The target is a polymerase nucleotidyl transferase domain-containing protein from Gammaproteobacteria.

Target sequence: MSPTDAIRGKEGEVRRLIEAYGFIEPRLFGSAARGDDHEGSDLDLLATIPPALIGKISLFDIAELEDELQAMVGVPVDFHVCNNMPEHLRQSIEREMVTL

Starting nanobody, numbered sequentially along the chain: QVQLVESGGGLVQPGGSLRLSCAASGFSSFSYGNSLMGWFRQAPGQGLEAVAAIRLSSGNTYYADSVKGRFTISRDNSKNTLYLQMNSLRAEDTAVYYCAARLRLGSGPGYYSEYWGQGTLVTVSS

Modelled complex:
Amino acid sequence: MSPTDAIRGKEGEVRRLIEAYGFIEPRLFGSAARGDDHEGSDLDLLATIPPALIGKISLFDIAELEDELQAMVGVPVDFHVCNNMPEHLRQSIEREMVTL
Amino acid sequence: QVQLVESGGGLVQPGGSLRLSCAASGFSSFSYGNSLMGWFRQAPGQGLEAVAAIRLSSGNTYYADSVKGRFTISRDNSKNTLYLQMNSLRAEDTAVYYCAARLRLGSGPGYYSEYWGQGTLVTVSS
């Protein structure tokens, strides 16, 4: 099952779970966003920690969220946080990303 | 009672290596298997930063971008011990390093118990 197939029809649930952990602006990027994903690809997700929660969301929260997302969609999920991403990478992702 | 005890901190030169250990006790066998464990650090005058985490059941690992490729988290479940191998150390890695564990109690955010060690100091200085 490709990441595109795995998330189809679940976009709202994915968005709500990410937001329940306090993140904002959840987005899809990578091969699924470009349309060139295949079986074995990761589902690449990105979100932002809002200013009020900086220092309050940790790798433990990210690990729990990633586990729950993988259980929900049934493919490997690679969840990324935008806040500290290098600018050139952020710009590259922004050109291809899909808002959830 | 859950206890986490860190060791292995010390003074090291830039570019050097250290291995931190965290001995965990007081977990039931089931609770330990469902735990996330990890390392956090706090530099003088700074907030607490999560450095690395591992899901003990699956072995899945997570790293802060600042340490990817330099630090490796690992575990020895037979000894209930967590490790942090720190390579290519830099002055900005100077901090008190804390071992932490999170036992998941339910679905969704906030349904967990957390346990913390007392910390071990790592100083990276020439």

All structures and binding outcomes here are computed, not measured.

## Step 1

What is your call on R102K/G108A: keep, cut, or indifferent?

Cut; predicted binding is far worse. In the starting binder's CDR3, Arg102 lies against target Phe60 and Glu64 and forms a salt bridge with Asp61, while Gly108's backbone hydrogen-bonds to target Glu68. The variant cannot be placed reliably, and either mutation could be responsible.

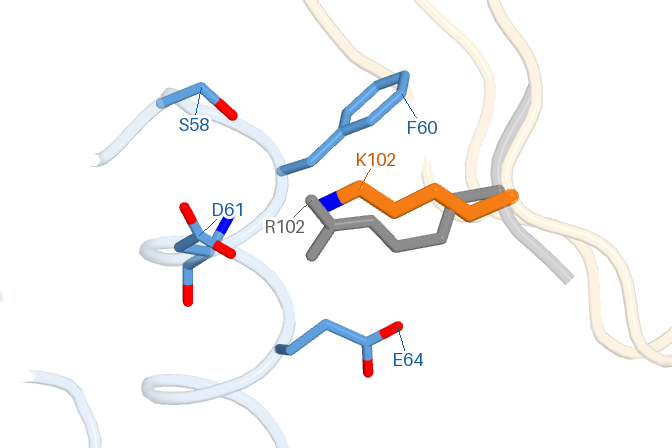
R102K laid onto the parent's pose, with the old side chain gray, the new one orange, and target Ser58, Phe60, Asp61 and Glu64 blue. The close-ups each come from a single predicted structure, whose polar contacts are dashed; only those that persist from model to model count as bonds in the text.

## Step 2

Is binding better after N60R/Y111N, or not?

Far better, by prediction. In CDR2, Asn60 has no lasting contact, whereas Arg60 forms salt bridges with target Glu66 and Asp78. Binder Asn34 and Arg55 also gain contacts. Position 111 in CDR3 stays unengaged, so charge pairing is the likely cause, though it is not tested alone. This variant becomes the parent, the design on which further mutations are made.

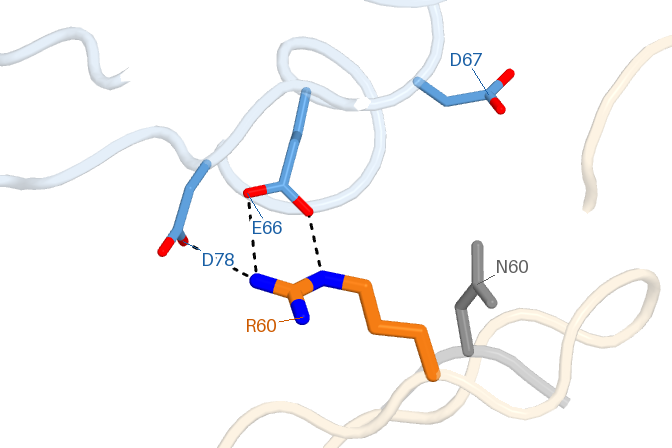
N60R beside target Glu66, Asp67 and Asp78.

## Step 3

For S35Y/Y62H, which way does binding move, if at all?

Upward: modelled binding improves, and this becomes the parent. Position 35 in CDR1 has no stable contact either way. In CDR2, His62 keeps tyrosine's contact with target Ala63 and hydrogen bond to Glu66, but stops packing against Glu66. Some polar contacts disappear elsewhere, so the contacts do not explain the gain.

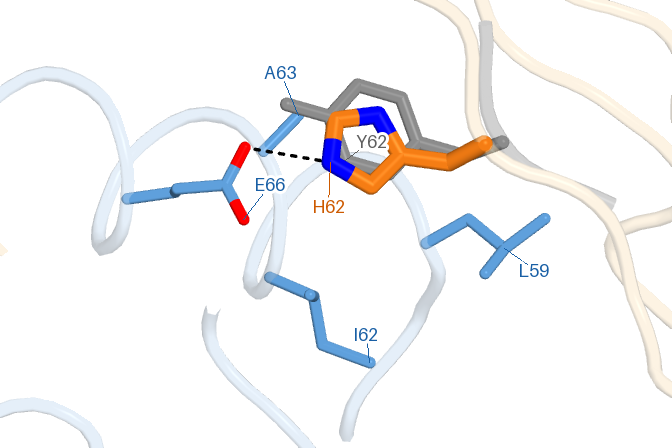
Y62H beside target Leu59, Ile62, Ala63 and Glu66.

## Step 4

Keep, cut, or indifferent: how do you rate H62Y/R104E?

Cut; predicted binding worsens. Tyr62 adds packing against target Leu59 and Glu66. In CDR3, however, Arg104's salt bridge to target Glu64 gives way to a negative charge near Glu64 and Asp67. Repulsion plausibly outweighs the added packing.

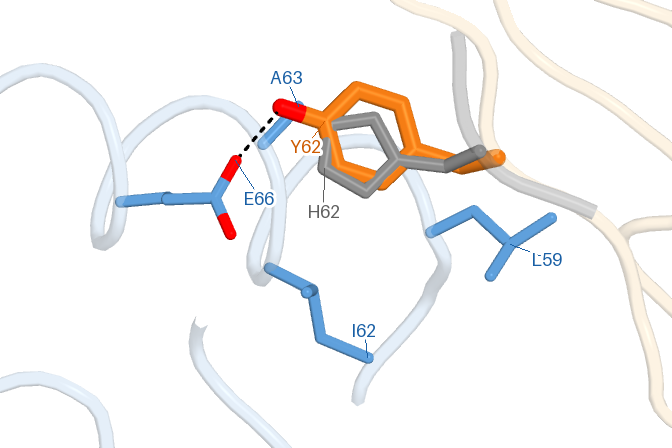
H62Y with target Leu59, Ile62, Ala63 and Glu66.

## Step 5

Does R60Y/R102S improve binding, or not?

It does not; the prediction is far worse. The binder gives up both Arg60, paired with target Glu66 and Asp78, and Arg102, paired with Asp61. No dependable pose emerges, perhaps because neutral replacements cannot complement this acidic surface.

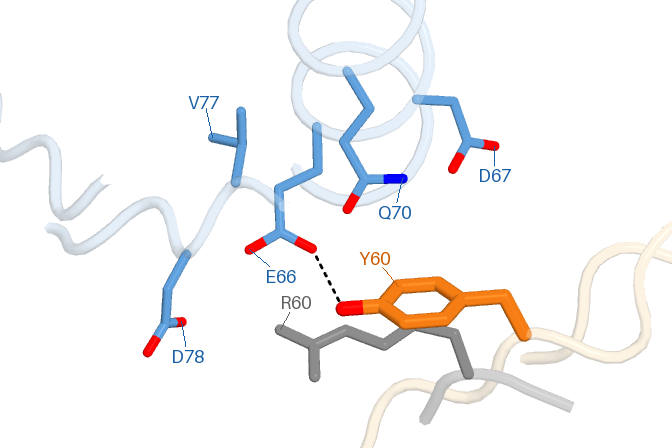
R60Y with target Glu66, Asp67 and Asp78.

## Step 6

In which direction, if any, does F30G/H62Y shift binding?

Neither: computed binding is about the same, and the parent stays. Position 30 in CDR1 holds no lasting contact. Tyr62 reaches target Leu59 and Ile62 and keeps the hydrogen bond to Glu66. Tyrosine thus seems tolerated, pointing to R104E as the liability in step 4.

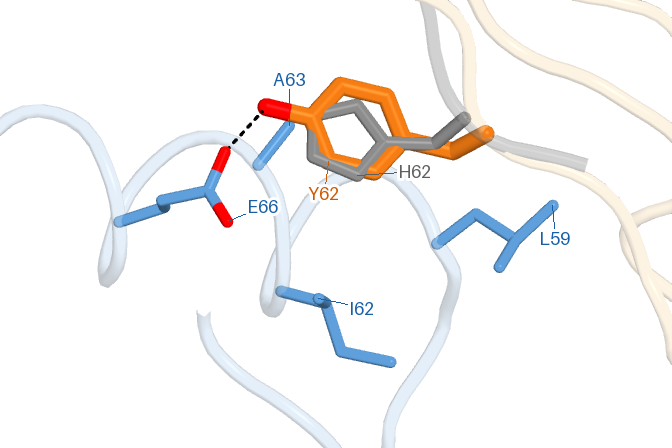
H62Y near target Leu59, Ile62, Ala63 and Glu66.

## Step 7

What is your call on R60N/R104I: keep, cut, or indifferent?

Cut; expected binding falls sharply. Asn60 loses the salt bridges to target Glu66 and Asp78. Ile104 still rests on target Glu64 but cannot pair with its charge. Binder Arg102 picks up a bridge to Glu64, apparently too little to compensate.

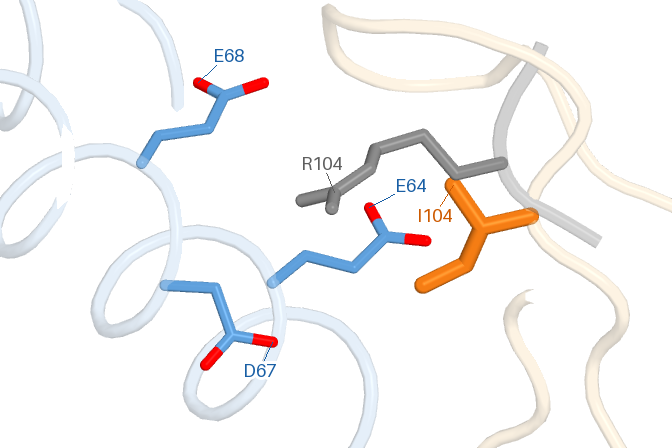
R104I beside target Glu64, Asp67 and Glu68.

## Step 8

Is binding better after R55I/R102L, or not?

No, it is predicted to be far worse. In the parent, CDR2's Arg55 pairs with target Asp67, and Arg102 with target Asp61. Hydrophobic replacements can form neither salt bridge, which may be why the variant finds no reliable placement.

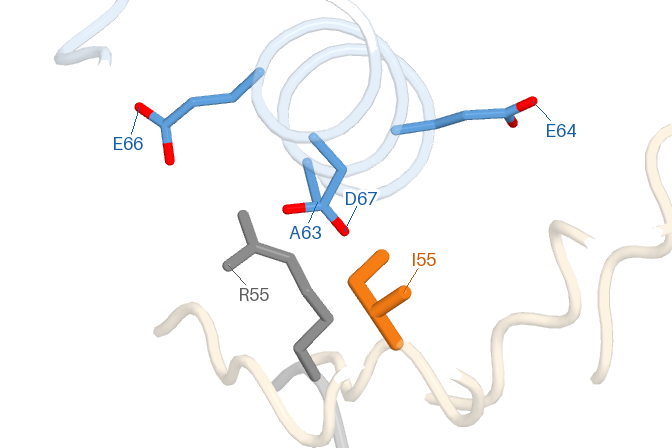
R55I beside target Ala63, Glu64, Glu66 and Asp67.

## Step 9

For R55V/H62W, which way does binding move, if at all?

Steeply downward in the prediction. Val55 loses the bridge to target Asp67. The bulkier Trp62 leans on target Leu59 but gives up Ala63 and the hydrogen bond to Glu66. Binder Arg60 also parts from target Asp78. These polar losses probably outweigh the contacts gained elsewhere.

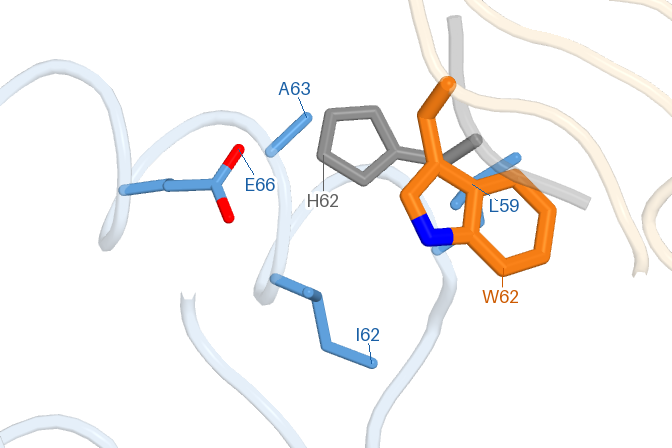
H62W beside target Leu59, Ile62, Ala63 and Glu66.

## Step 10

Keep, cut, or indifferent: where does R60Y/S107T fall?

Cut; modelled binding is far worse. Tyr60 only grazes target Glu66, where arginine bridges both Glu66 and Asp78. Position 107 in CDR3 just brushes target Glu68 as either serine or threonine, so the missing arginine is the likelier cause.

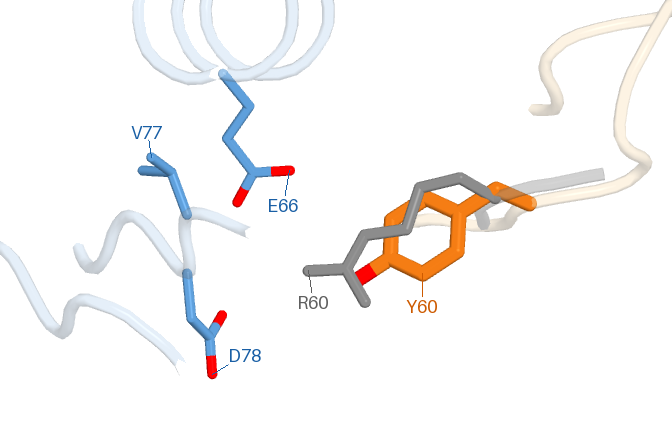
R60Y near target Glu66, Val77 and Asp78.

## Step 11

Does L36F/R102T improve binding, or not?

No; computed binding is far worse. The parent's Leu36, in CDR1, sits against target Phe60, Ala63 and Glu64, sharing part of that surface with binder Arg102. With no trustworthy pose, the larger ring's effect cannot be separated from the loss of arginine.

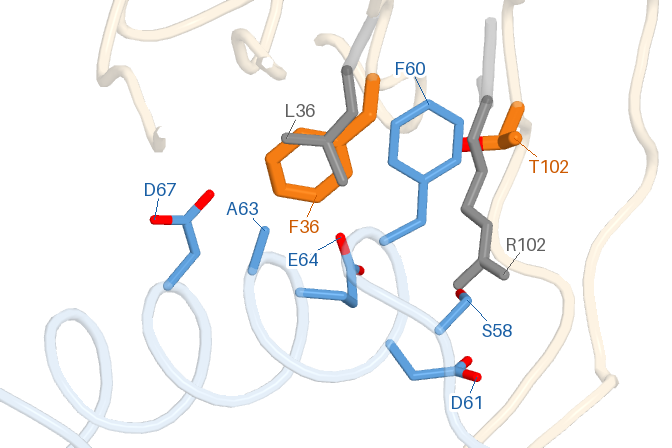
L36F/R102T with target Phe60, Asp61, Ala63 and Glu64.

## Step 12

In which direction, if any, does A53G/R55G shift binding?

Downward: predicted binding deteriorates greatly. In CDR2, Gly53 lacks the methyl group that meets target Phe60, and Gly55 loses the bridge to target Asp67. Two glycines may also loosen the loop.

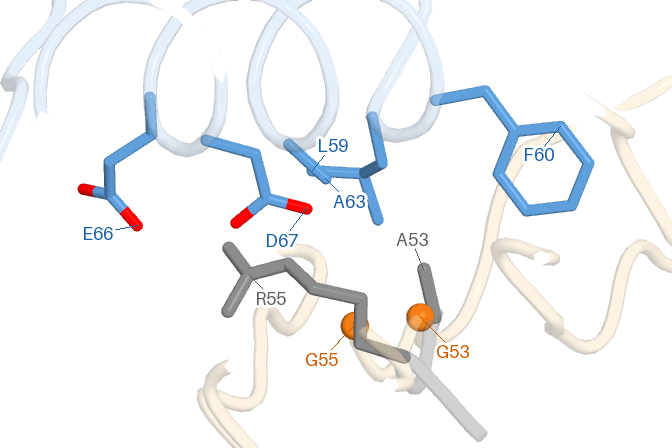
A53G/R55G with target Leu59, Phe60 and Asp67.

## Step 13

What is your call on R104P/P109G: keep, cut, or indifferent?

Cut; expected binding is far weaker. Pro104 scarcely reaches target Glu64 and forms no salt bridge, while Gly109 loses proline's packing against target Ala20 and Tyr21. Both mutations alter backbone flexibility, so CDR3 may also change shape.

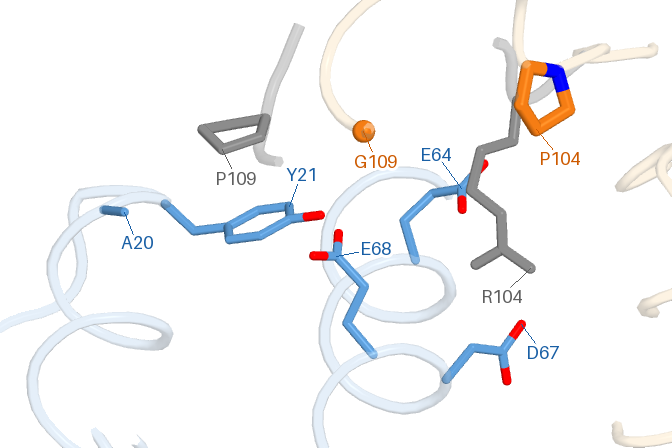
R104P/P109G with target Ala20, Tyr21 and Glu64.

## Step 14

Is binding better after L36F/R102H, or not?

No, the prediction is far worse. Phe36 enlarges a side chain facing the target's helix, and the shorter, mostly neutral His102 is poorly suited to pairing with target Asp61. Like every variant replacing Arg102, this one has no reliable pose. That suggests a central role for the arginine, although it is never mutated alone.

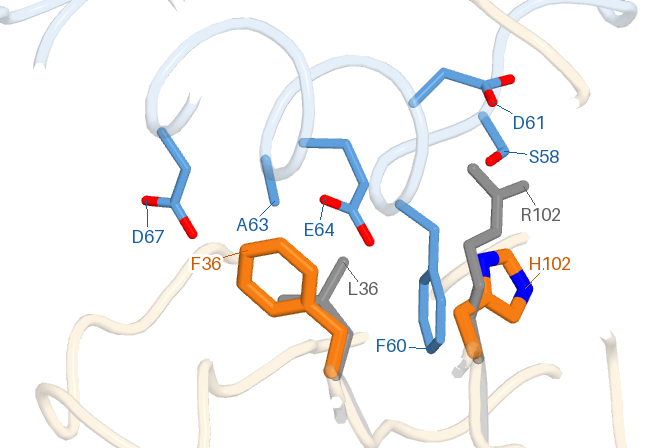
L36F/R102H with target Phe60, Asp61, Ala63 and Glu64.

## Step 15

For L36F/R60Y, which way does binding move, if at all?

Downward: modelled binding drops a long way. Phe36 keeps leucine's partners and adds target Asp67, but Tyr60 forfeits the bridges to target Glu66 and Asp78. As in step 10, the lost charge could account for the decline.

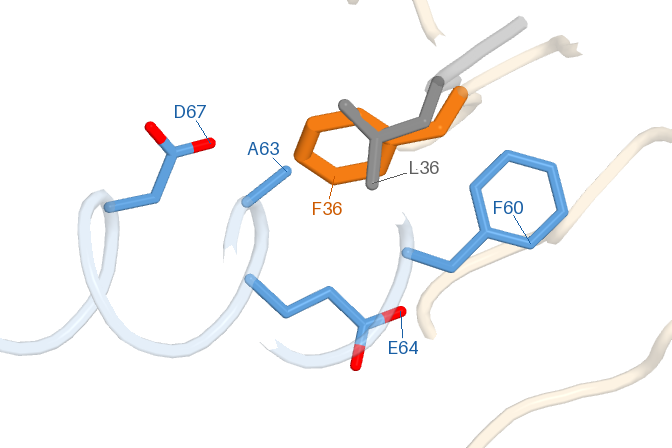
L36F beside target Phe60, Ala63, Glu64 and Asp67.

## Step 16

Keep, cut, or indifferent: how do you rate L36F/G108Y?

Cut; predicted binding is far worse. Phe36 meets the same target residues as leucine, but Tyr108 loses the backbone hydrogen bond to target Glu68. Binder Arg60 also trades target Asp78 for Asp67 and Gln70. Glycine may allow a close approach that tyrosine prevents, though Phe36 could contribute too.

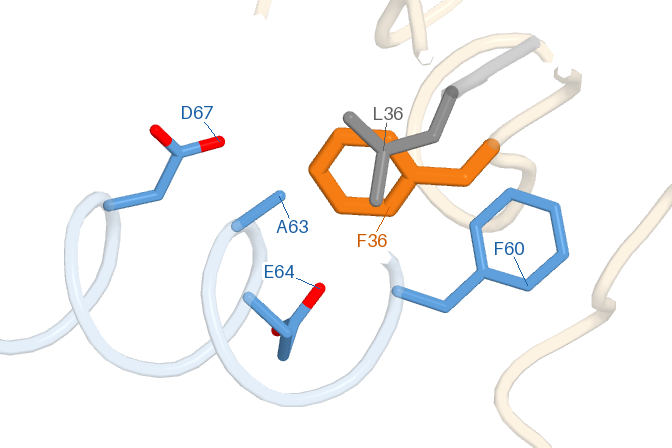
L36F near target Phe60, Ala63, Glu64 and Asp67.

## Step 17

Does M37F/P109W improve binding, or not?

It does not; computed binding is far worse. Position 37 in CDR1 only skims target Phe60 either way. Trp109 rests on target Tyr21 and makes a backbone hydrogen bond with Ala20, but binder Gly108 loses target Glu68, and binder Arg60 again leaves Asp78. The large ring may displace the loop.

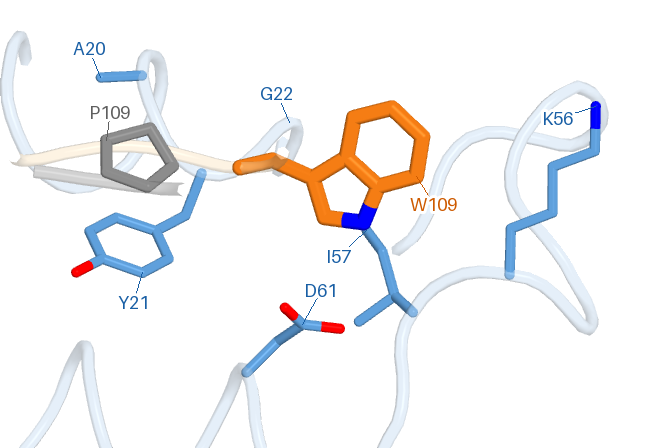
P109W beside target Ala20, Tyr21 and Gly22.

## Step 18

In which direction, if any, does L36V/A101V shift binding?

Sharply downward, by prediction. The shorter Val36 retains target Phe60 and Ala63 but loses Glu64. Position 101 in CDR3 stays at the fringe of target Phe60. Such modest contact changes do not fully explain so large a drop.

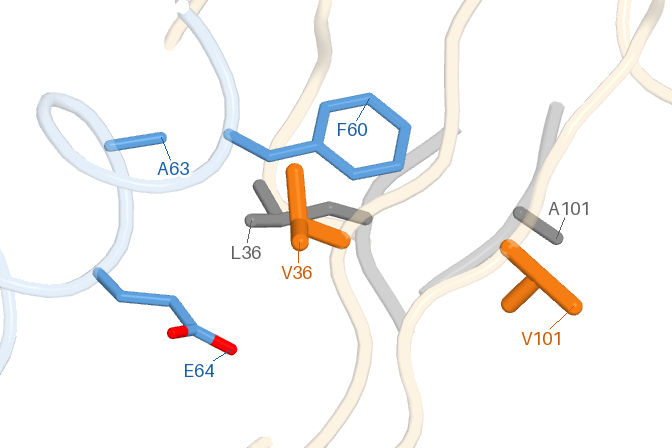
L36V/A101V with target Phe60, Ala63 and Glu64.

## What the target wants

The best design comes from step 3. It carries S35Y/N60R/Y62H/Y111N and is predicted to bind far better than the start, with a confidently modelled interface.

Final sequence: QVQLVESGGGLVQPGGSLRLSCAASGFSSFSYGNYLMGWFRQAPGQGLEAVAAIRLSSGRTHYADSVKGRFTISRDNSKNTLYLQMNSLRAEDTAVYYCAARLRLGSGPGNYSEYWGQGTLVTVSS

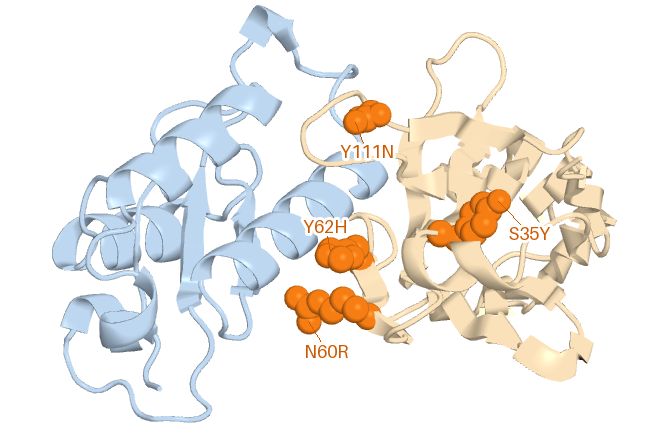
The final complex, with the target pale blue, the binder pale orange and the S35Y/N60R/Y62H/Y111N side chains as orange spheres.

The predictions favor arginines facing the target's acidic residues: binder Arg102 for Asp61, Arg104 for Glu64, Arg55 for Asp67, and Arg60 for Glu66 and Asp78. At binder position 62, either histidine or tyrosine supplies a hydrogen bond to target Glu66.

They also favor a close nonpolar fit around target Phe60, provided by binder Leu36, Ala53, Ala100 and framework Phe40, with framework Ala50 against target Leu59. Of these, only positions 36 and 53 are varied here. In CDR3, they favor Gly108 for its backbone bond to target Glu68, and Pro109 against target Ala20 and Tyr21.

The predictions disfavor neutral or acidic replacements for those arginines, bulky rings at binder positions 108 and 109, and resizing Leu36. Because every step pairs two mutations, these preferences for individual positions remain inferences.